Designing an antibody Fv against an ABM domain-containing protein from Micromonospora

Target sequence: MSVITLTQFTIEPGVAGALRTRHTELVAAIRSATPGLVEARLGSVDEQTWVGIWRWDCAEHLQAARRIAPDLPETAAAFSLARAITADDVAVVDEH

Starting Fv, with each chain numbered sequentially from its first residue: VH: QVQLQESGPGLVKPSETLSLTCTVSGGFISRYLFTWIRQPPGKGLEWIGYINLDGSTNYNPSLKSRVTISVDTSKSQFSLKLSSVTAADTAVYYCATARNLGIFPLYALDVWGHGTTVTVSS VL: DIQMTQSPSSVSASVGDRVTITCRASQGVSWYLAWYQQKPGKAPKLLIYAANFLQSGVPSRFSGSGSGTDFTLTISSLQPEDFATYYCQQNRKYPWTFGQGTKVEIK

This is the structural model for those sequences.
């Protein structure tokens, strides 16, 4: 069963370009280290509110990524740009 | 935002089973870990364990032989059973939600119940 | 188990003072560190998550710093409502463990 992780970043608008770059680098680092990240999107709600929308092929691969992600320098680089972070895991129960 | 309320007997006899329920209300419930923590009188906090909505659990090894945490999603409740209690199990018991705060497991205990005092005494 | 050691055990300070509380982990916990405030007779309240992120609704006079094994909670200008006990907590490894607490008293 696939899982979507939603990560909301609250940032100062002046760092949006850096956030986009570091999100790209983080996605590459995660994919290099562990399998199962099917899609990774970064969206903007407004100039301060950005949402990473990552789809994992199964919960086990997400958990494996979670064991290693804290030790990747790309993780700290992306998250250090935010003033606040919130997150949710979403089980995909229907898709078309 | 979710709200949590503990309930159960305040007095338990030694060697019996402590049984508590946490009722979850309000807010949108997503991928939460439902957690029990205790605090003996005048002392610090001890993590007891958690349950996921899928029923999987993780317990403090110091308590694992005596602890059962369960969830009833139809009643929006989760429970704690602690068997073979002694005076050392006297404490305030809290339920709390542990939310993932990122794409990696940055769990934080962001919503707490009010706590319920359990005294183990003959 | 990862032991969390807080310093000092207690502090007396005046309104307006800068207060610093430290927390040391016996093993590295990366960013997996939270800070809680507990007032007498109340449940703990989350202040700081992931070492340095301020929880929504928490005053900006609170800040966290550190990573790995050494962490600090700072109250930049102590207010009367900050009288409480403060706990650090790691969630890098099971069991999740708390520091023994630091009591902040306002004179």
């Amino acid at each position: 069963m696939s899982v979507i992780t939603l990560t909301q970043f609250t940032i100062e608008p002046g760092v949006a370009g850096a956030l986009r770059t570091r999100h790209t680098e983080l996605v590459a680092a995660i994919r290099s280290a562990t399998p199962g990240l099917v899609e990774a999107r970064l969206g903007s709600v407004d100039e301060q509110t950005w949402v990473g929308i990552w789809r994992w092929d199964c919960a086990e691969h997400l958990q494996a990524a979670r064991r290693i992600a804290p030790d990747l320098p790309e993780t700290a680089a992306a998250f250090s740009l935010a003033r606040a972070i919130t997150a949710d895991d979403v089980a995909v129960v229907d898709e078309h | 935002q979710v709200q949590l309320q503990e309930s159960g007997p305040g007095l338990v006899k030694p060697s019996e089973t402590l049984s508590l329920t946490c009722t979850v209300s309000g807010g949108f419930i997503s991928r939460y870990l439902f957690t029990w923590i205790r605090q003996p009188p005048g002392k610090g906090l001890e993590w007891i364990g958690y349950i996921n909505l899928d029923g999987s659990t993780n317990y403090n090894p110091s308590l694992k032989s005596r602890v059962t945490i369960s969830v009833d999603t139809s009643k929006s409740q989760f429970s704690l059973k602690l068997s073979s209690v002694t005076a050392a199990d006297t404490a305030v018991y809290y339920c709390a939600t542990a939310r993932n705060l990122g794409i990696f497991p940055l769990y934080a205990l962001d919503v707490w119940g009010h706590g319920t005092t359990v005294t183990v005494s003959s | 188990d990862i032991q969390m050691t807080q310093s000092p055990s207690s502090v007396s300070a005046s309104v307006g003072d800068r207060v610093t509380i430290t927390c040391r982990a016996s093993q590295g916990v990366s960013w997996y560190l939270a800070w809680y405030q507990q007032k007498p007779g109340k449940a703990p309240k989350l202040l700081i998550y992931a070492a340095n992120f301020l929880q929504s609704g928490v005053p900006s006079r609170f800040s966290g710093s550190g990573s790995g094994t050494d962490f600090t909670l700072t109250i930049s200008s102590l207010q009367p409502e900050d009288f409480a006990t403060y706990y650090c907590q790691q969630n890098r490894k099971y069991p999740w463990t708390f520091g023994q607490g630091t009591k902040v008293e306002i004179k």

Every structure here, and every gain, loss or lack of change, is a computational estimate rather than a measurement.

1. Heavy G102V adds a branched side chain to CDR-H3. The starting design, our first parent, has no reliable pose, so the glycine's contacts are unknown. Would you expect this to help it engage the target? No, it is predicted to hinder engagement. The pose stays uncertain, but the loop may need glycine's flexibility or small size.

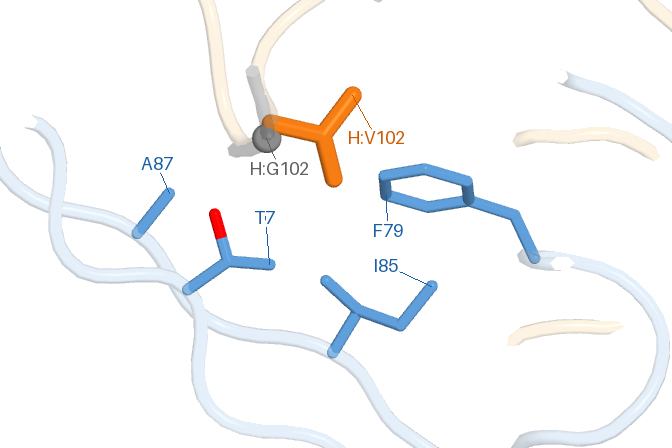
Heavy G102V near target T7, F79, I85 and A87, with the old side chain gray, the new one orange and target residues blue. Only one of the repeated predictions is pictured each time, with dashes for its possible hydrogen bonds; a bond that most other predictions lack is treated as absent in the text.

2. Light Y49T trades a framework tyrosine, its contacts also unknown, for a small polar residue. Tighter or looser binding? Looser, by prediction. No dependable pose explains why, though threonine does give up a broad aromatic surface.

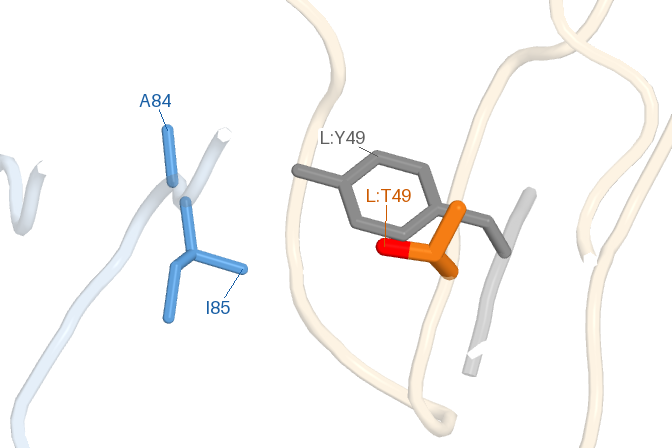
Light Y49T near target A84 and I85.

3. Heavy N100H puts an imidazole ring in place of a CDR-H3 amide with no known partner. Does the variant gain or lose affinity? Neither; predicted affinity is conserved, and the parent stays. Both residues can hydrogen-bond, but the placement is too uncertain to show whether either does.

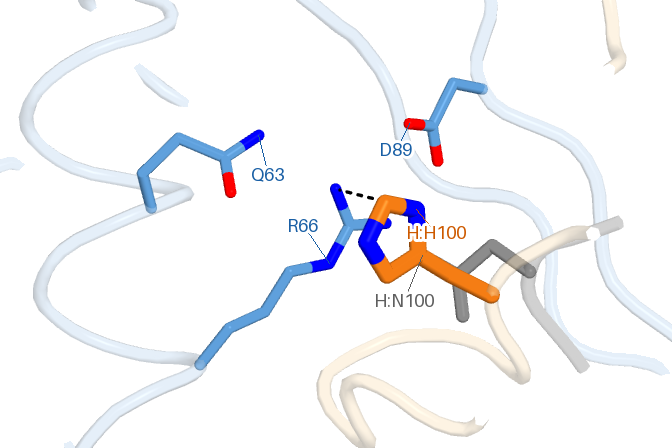
Heavy N100H near target Q63, R66 and D89.

4. Light Y49N offers an amide in place of the same framework tyrosine. What verdict describes the predicted effect on binding? Decline. There is again no trustworthy pose, but two small polar replacements have now fared poorly, suggesting that the ring or its bulk matters.

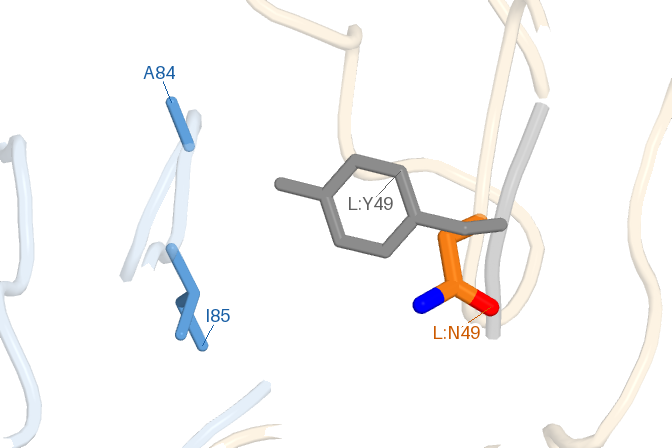
Light Y49N near target A84 and I85.

5. Heavy S30R brings a long, positive side chain to CDR-H1, where the serine has no assignable contacts. What would you expect it to do to binding strength, if anything? Probably nothing, the prediction says. The pose remains unresolved, and the parent keeps its serine.

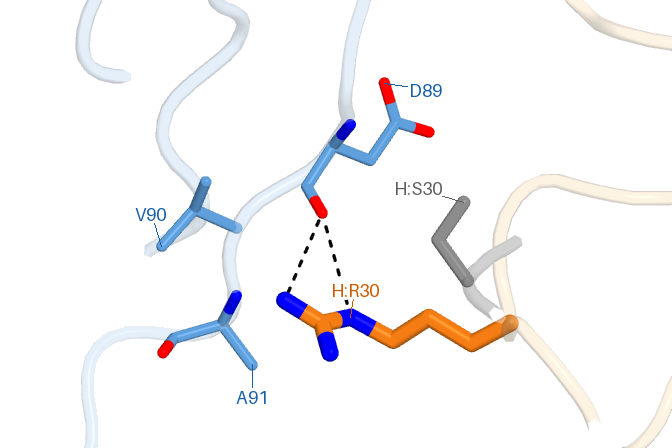
Heavy S30R near target D89, V90 and A91, with the old binder laid onto the new pose.

6. Heavy R99W swaps a CDR-H3 arginine, whose partners are unknown, for a bulky aromatic. Should this help engagement? No, it should hinder it, according to the model. Without a credible pose, either the lost charge or the added bulk could be responsible.

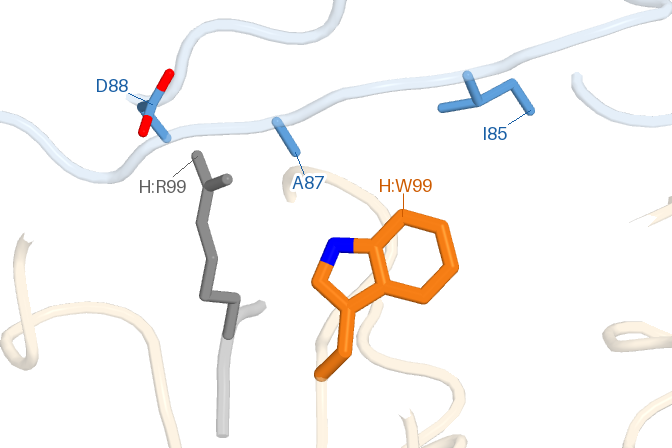
Heavy R99W near target I85, A87 and D88.

7. Heavy I103Y replaces a CDR-H3 isoleucine, likewise unplaced on the target, with a larger ring. Is binding tighter or looser? It is predicted to be looser. The position may prefer a compact side chain, though no reliable contacts support that guess.

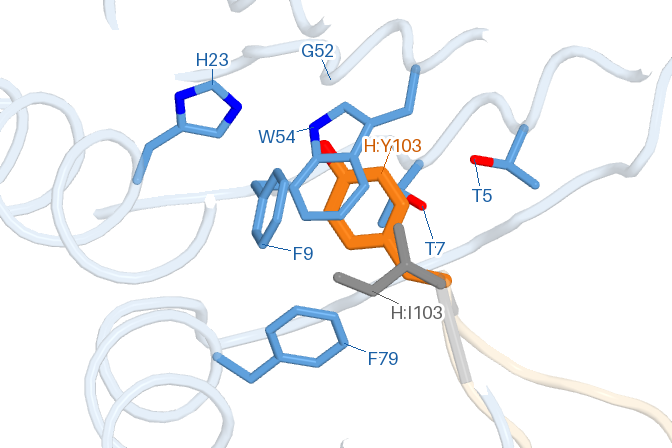
Heavy I103Y near target T5, T7, F9, H23, G52, W54 and F79.

8. Heavy R31K exchanges one positive residue for another in CDR-H1, with the arginine's contacts undetermined. Is affinity gained or lost? Neither, as computed, and the arginine stays. The pose is still unclear, but keeping the charge may make the two interchangeable.

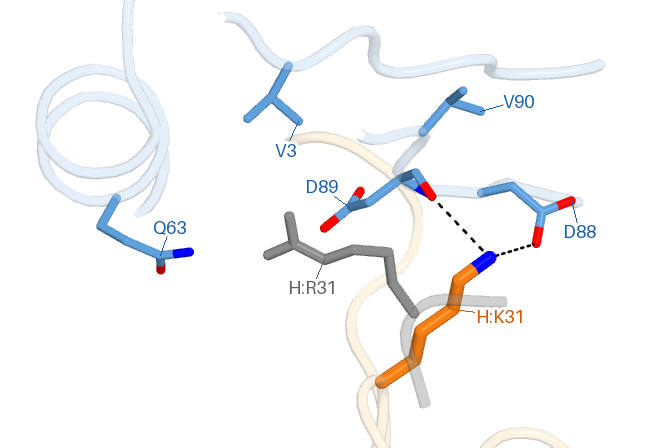
Heavy R31K near target V3, Q63, D88, D89 and V90.

9. Light Y49F removes only the hydroxyl from the framework tyrosine, whose partners remain unknown. What is the predicted effect on binding? None, so the parent stands. Although the pose is uncertain, comparison with threonine and asparagine suggests that the ring counts for more than the hydroxyl.

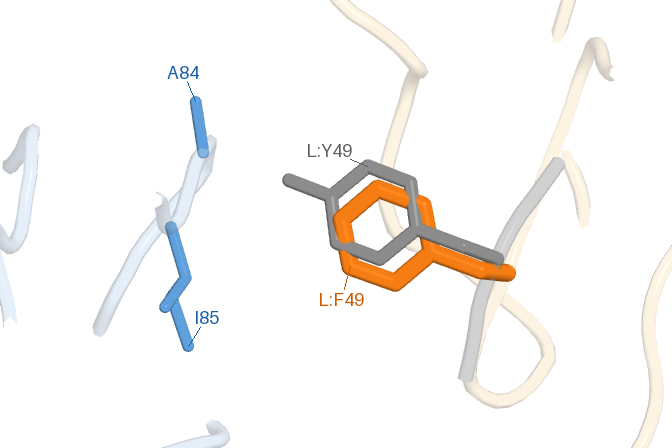
Light Y49F near target A84 and I85.

10. Heavy F104I replaces a CDR-H3 ring, which has no established contacts, with a branched aliphatic side chain. What might this do to binding strength? Probably strengthen it, the model says, and the variant becomes the parent. A credible pose emerges, with heavy I104 against the target's helical T75 and F79. Isoleucine may fit this patch more easily than a broad, rigid ring.

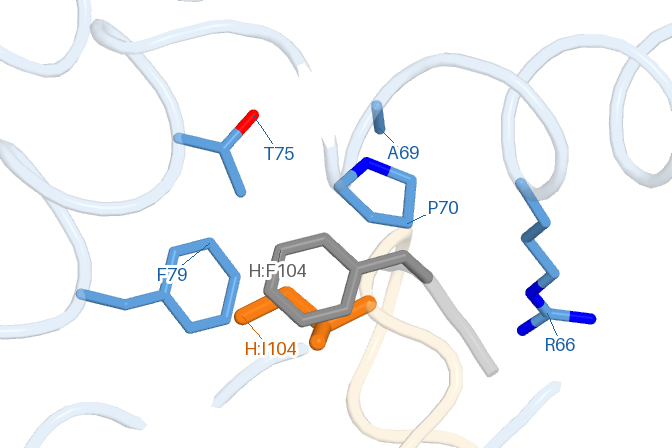
Heavy F104I near target R66, A69, P70, T75 and F79.

11. Heavy N100S/L101G and light N52Y arrive together. In the parent, heavy N100 rests on target R66, heavy L101 lies against target F79 and I85, and light N52, in CDR-L2, has no steady partner. Would you expect the combination to help? Yes, it is predicted to, and all three carry forward. The backbone of heavy S100 hydrogen-bonds to target R66, heavy G101 only grazes target R66 and A87 to D89, and light Y52 makes no lasting contact. Heavy G102 gains a backbone hydrogen bond to target D89, while heavy I103 leaves target L26, I30 and F79 for W56 and A65. Smaller side chains may let the loop reseat, but no single replacement can take the credit.

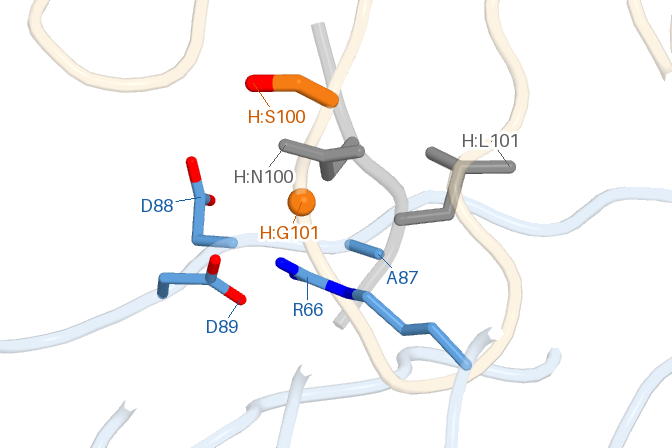
Heavy N100S/L101G near target R66, A87, D88 and D89, with the old binder laid onto the new pose.

12. Heavy L106W enlarges a CDR-H3 leucine that leans on I85 in a target strand. Tighter or looser? Looser, in the prediction, so leucine stays. Tryptophan still touches target I85, heavy R99 gains a salt bridge with target D88, and heavy I103 reaches target F79. However, heavy S100 loses its hydrogen bond to target R66, and heavy I103 and I104 lose target A65 and A69, respectively. The bulk seems to shift the loop away from that helix.

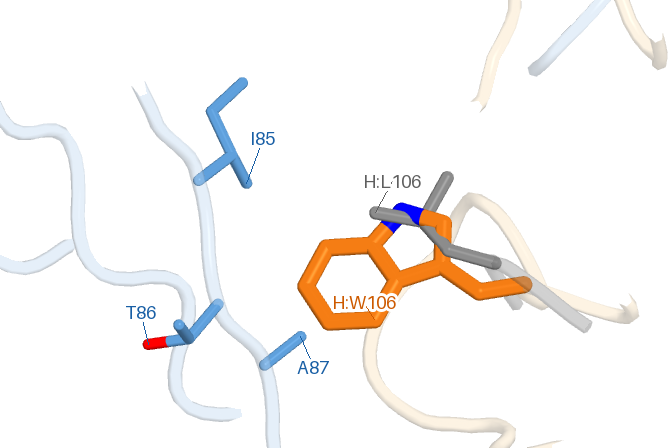
Heavy L106W near target I85, T86 and A87.

13. Heavy I103V trims one carbon from a side chain touching target W56, A65 and A69. Does the variant gain or lose affinity? It gains predicted affinity and becomes the parent. Valine sits against two strand tryptophans, target W54 and W56. A shorter branch plausibly nestles better against these rings, consistent with the poor showing of tyrosine.

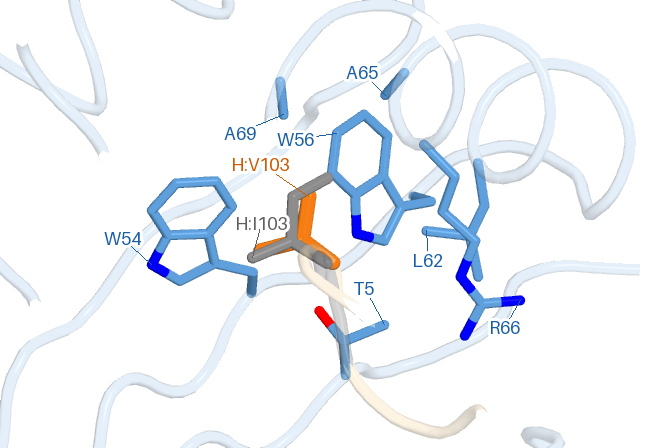
Heavy I103V near target T5, W54, W56, L62, A65, R66 and A69.

14. Heavy V103M puts a long, flexible side chain where valine meets target W54 and W56. Which word sums up the modelled effect on binding? Decline, and valine is kept. Methionine touches target T7, F9, G52, W54 and F79 and forms a backbone hydrogen bond to T7, while heavy L106 picks up target F79. Yet contact with target W56 is gone. A compact fit against both tryptophans may matter more than a wider reach.

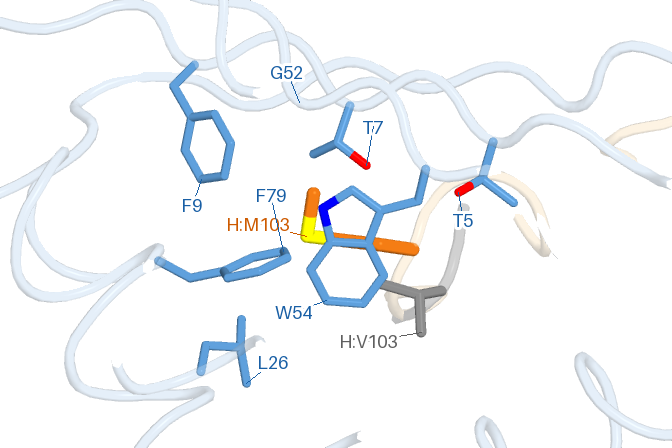
Heavy V103M near target T5, T7, F9, L26, G52, W54 and F79.

15. Heavy N52S shortens a CDR-H2 asparagine that has no steady contact with the target. What would you expect for binding strength? Probably no change, as predicted here, so the parent stays. Serine finds no partner either, and the position appears to lie outside the interface.

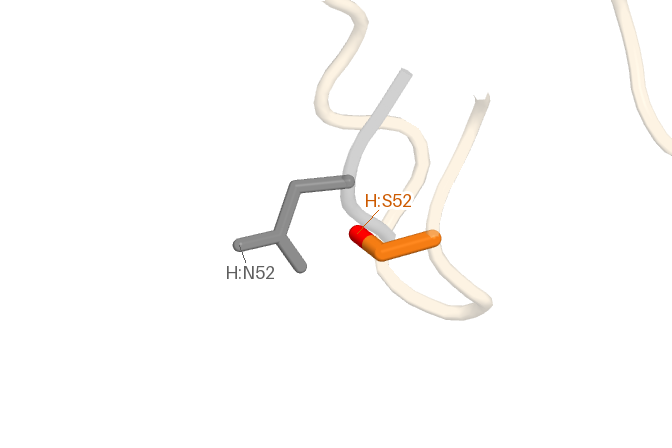
Heavy N52S, with no target residue close enough to draw.

16. Light Y52R changes a CDR-L2 tyrosine with no lasting target contact into arginine. Would you expect this to aid engagement? Yes, the prediction is that it helps, making this the new parent. Arginine lies against target S80 and hydrogen-bonds to the backbone of target S80 and A82, where a helix gives way to a loop. Its long reach and hydrogen-bond donors probably suit the carbonyl oxygens exposed there.

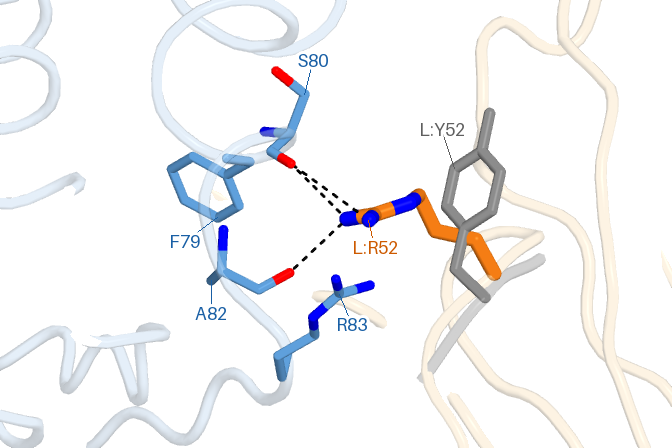
Light Y52R near target F79, S80, A82 and R83.

17. Light K93D reverses the charge of a CDR-L3 lysine that has no regular target partner. Tighter or looser binding? Neither, really, in the model, and lysine is retained. Aspartate also stays clear of the target, which likely explains the indifference.

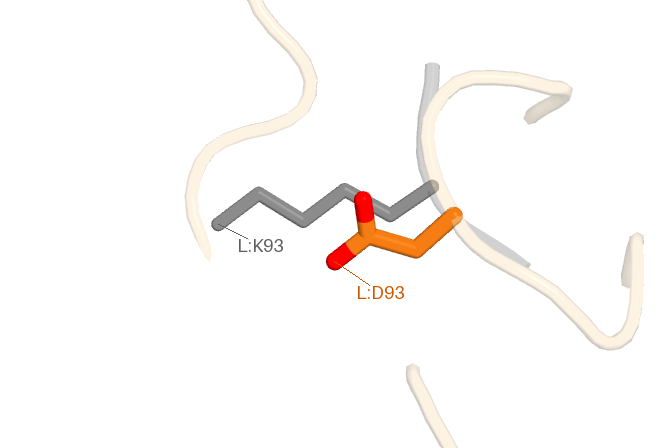
Light K93D, with no target residue close enough to draw.

The best design overall carries heavy N100S/L101G/I103V/F104I and light N52R, the last reached by way of tyrosine. It is predicted to bind far better than the start, although its modelled interface is only moderately certain.

Final sequence: VH: QVQLQESGPGLVKPSETLSLTCTVSGGFISRYLFTWIRQPPGKGLEWIGYINLDGSTNYNPSLKSRVTISVDTSKSQFSLKLSSVTAADTAVYYCATARSGGVIPLYALDVWGHGTTVTVSS VL: DIQMTQSPSSVSASVGDRVTITCRASQGVSWYLAWYQQKPGKAPKLLIYAARFLQSGVPSRFSGSGSGTDFTLTISSLQPEDFATYYCQQNRKYPWTFGQGTKVEIK

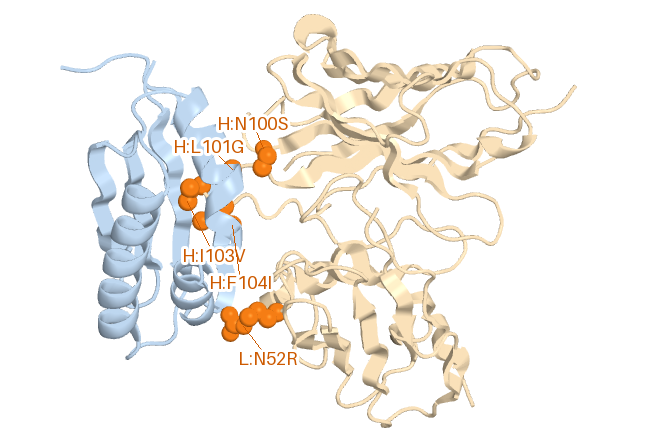
The whole final complex, with the target pale blue, the binder pale orange and side chains that differ from the start as orange spheres.

For this target, the predictions favor a CDR-H3 with modestly sized hydrophobic side chains: valine at heavy 103 against target W54, W56 and L62, isoleucine at heavy 104 against target A69, T75 and F79, and leucine at heavy 106 against target I85. Small residues precede them, with the backbones of heavy S100 and G102 hydrogen-bonding to target R66, and that of G102 also to target D89. Heavy S100 and G101 were tested only as part of a group.

Around this core, the predictions favor arginine at light 52 for the backbone of target S80 and A82, and an aromatic at light 49, where tyrosine hydrogen-bonds to the backbone of target I85. In the final model, light W31, Y32 and F53 add packing on target T75 and F79, P70, and A82, R83 and I85, respectively, while heavy R31 and light R92 form salt bridges with target D88 and D71. Of these supporting residues, only heavy R31 was varied.

The predictions argue against larger side chains at heavy 102, 103, 104 and 106, tryptophan at heavy 99, and small polar residues at light 49, though several of those comparisons involved designs with no reliable pose.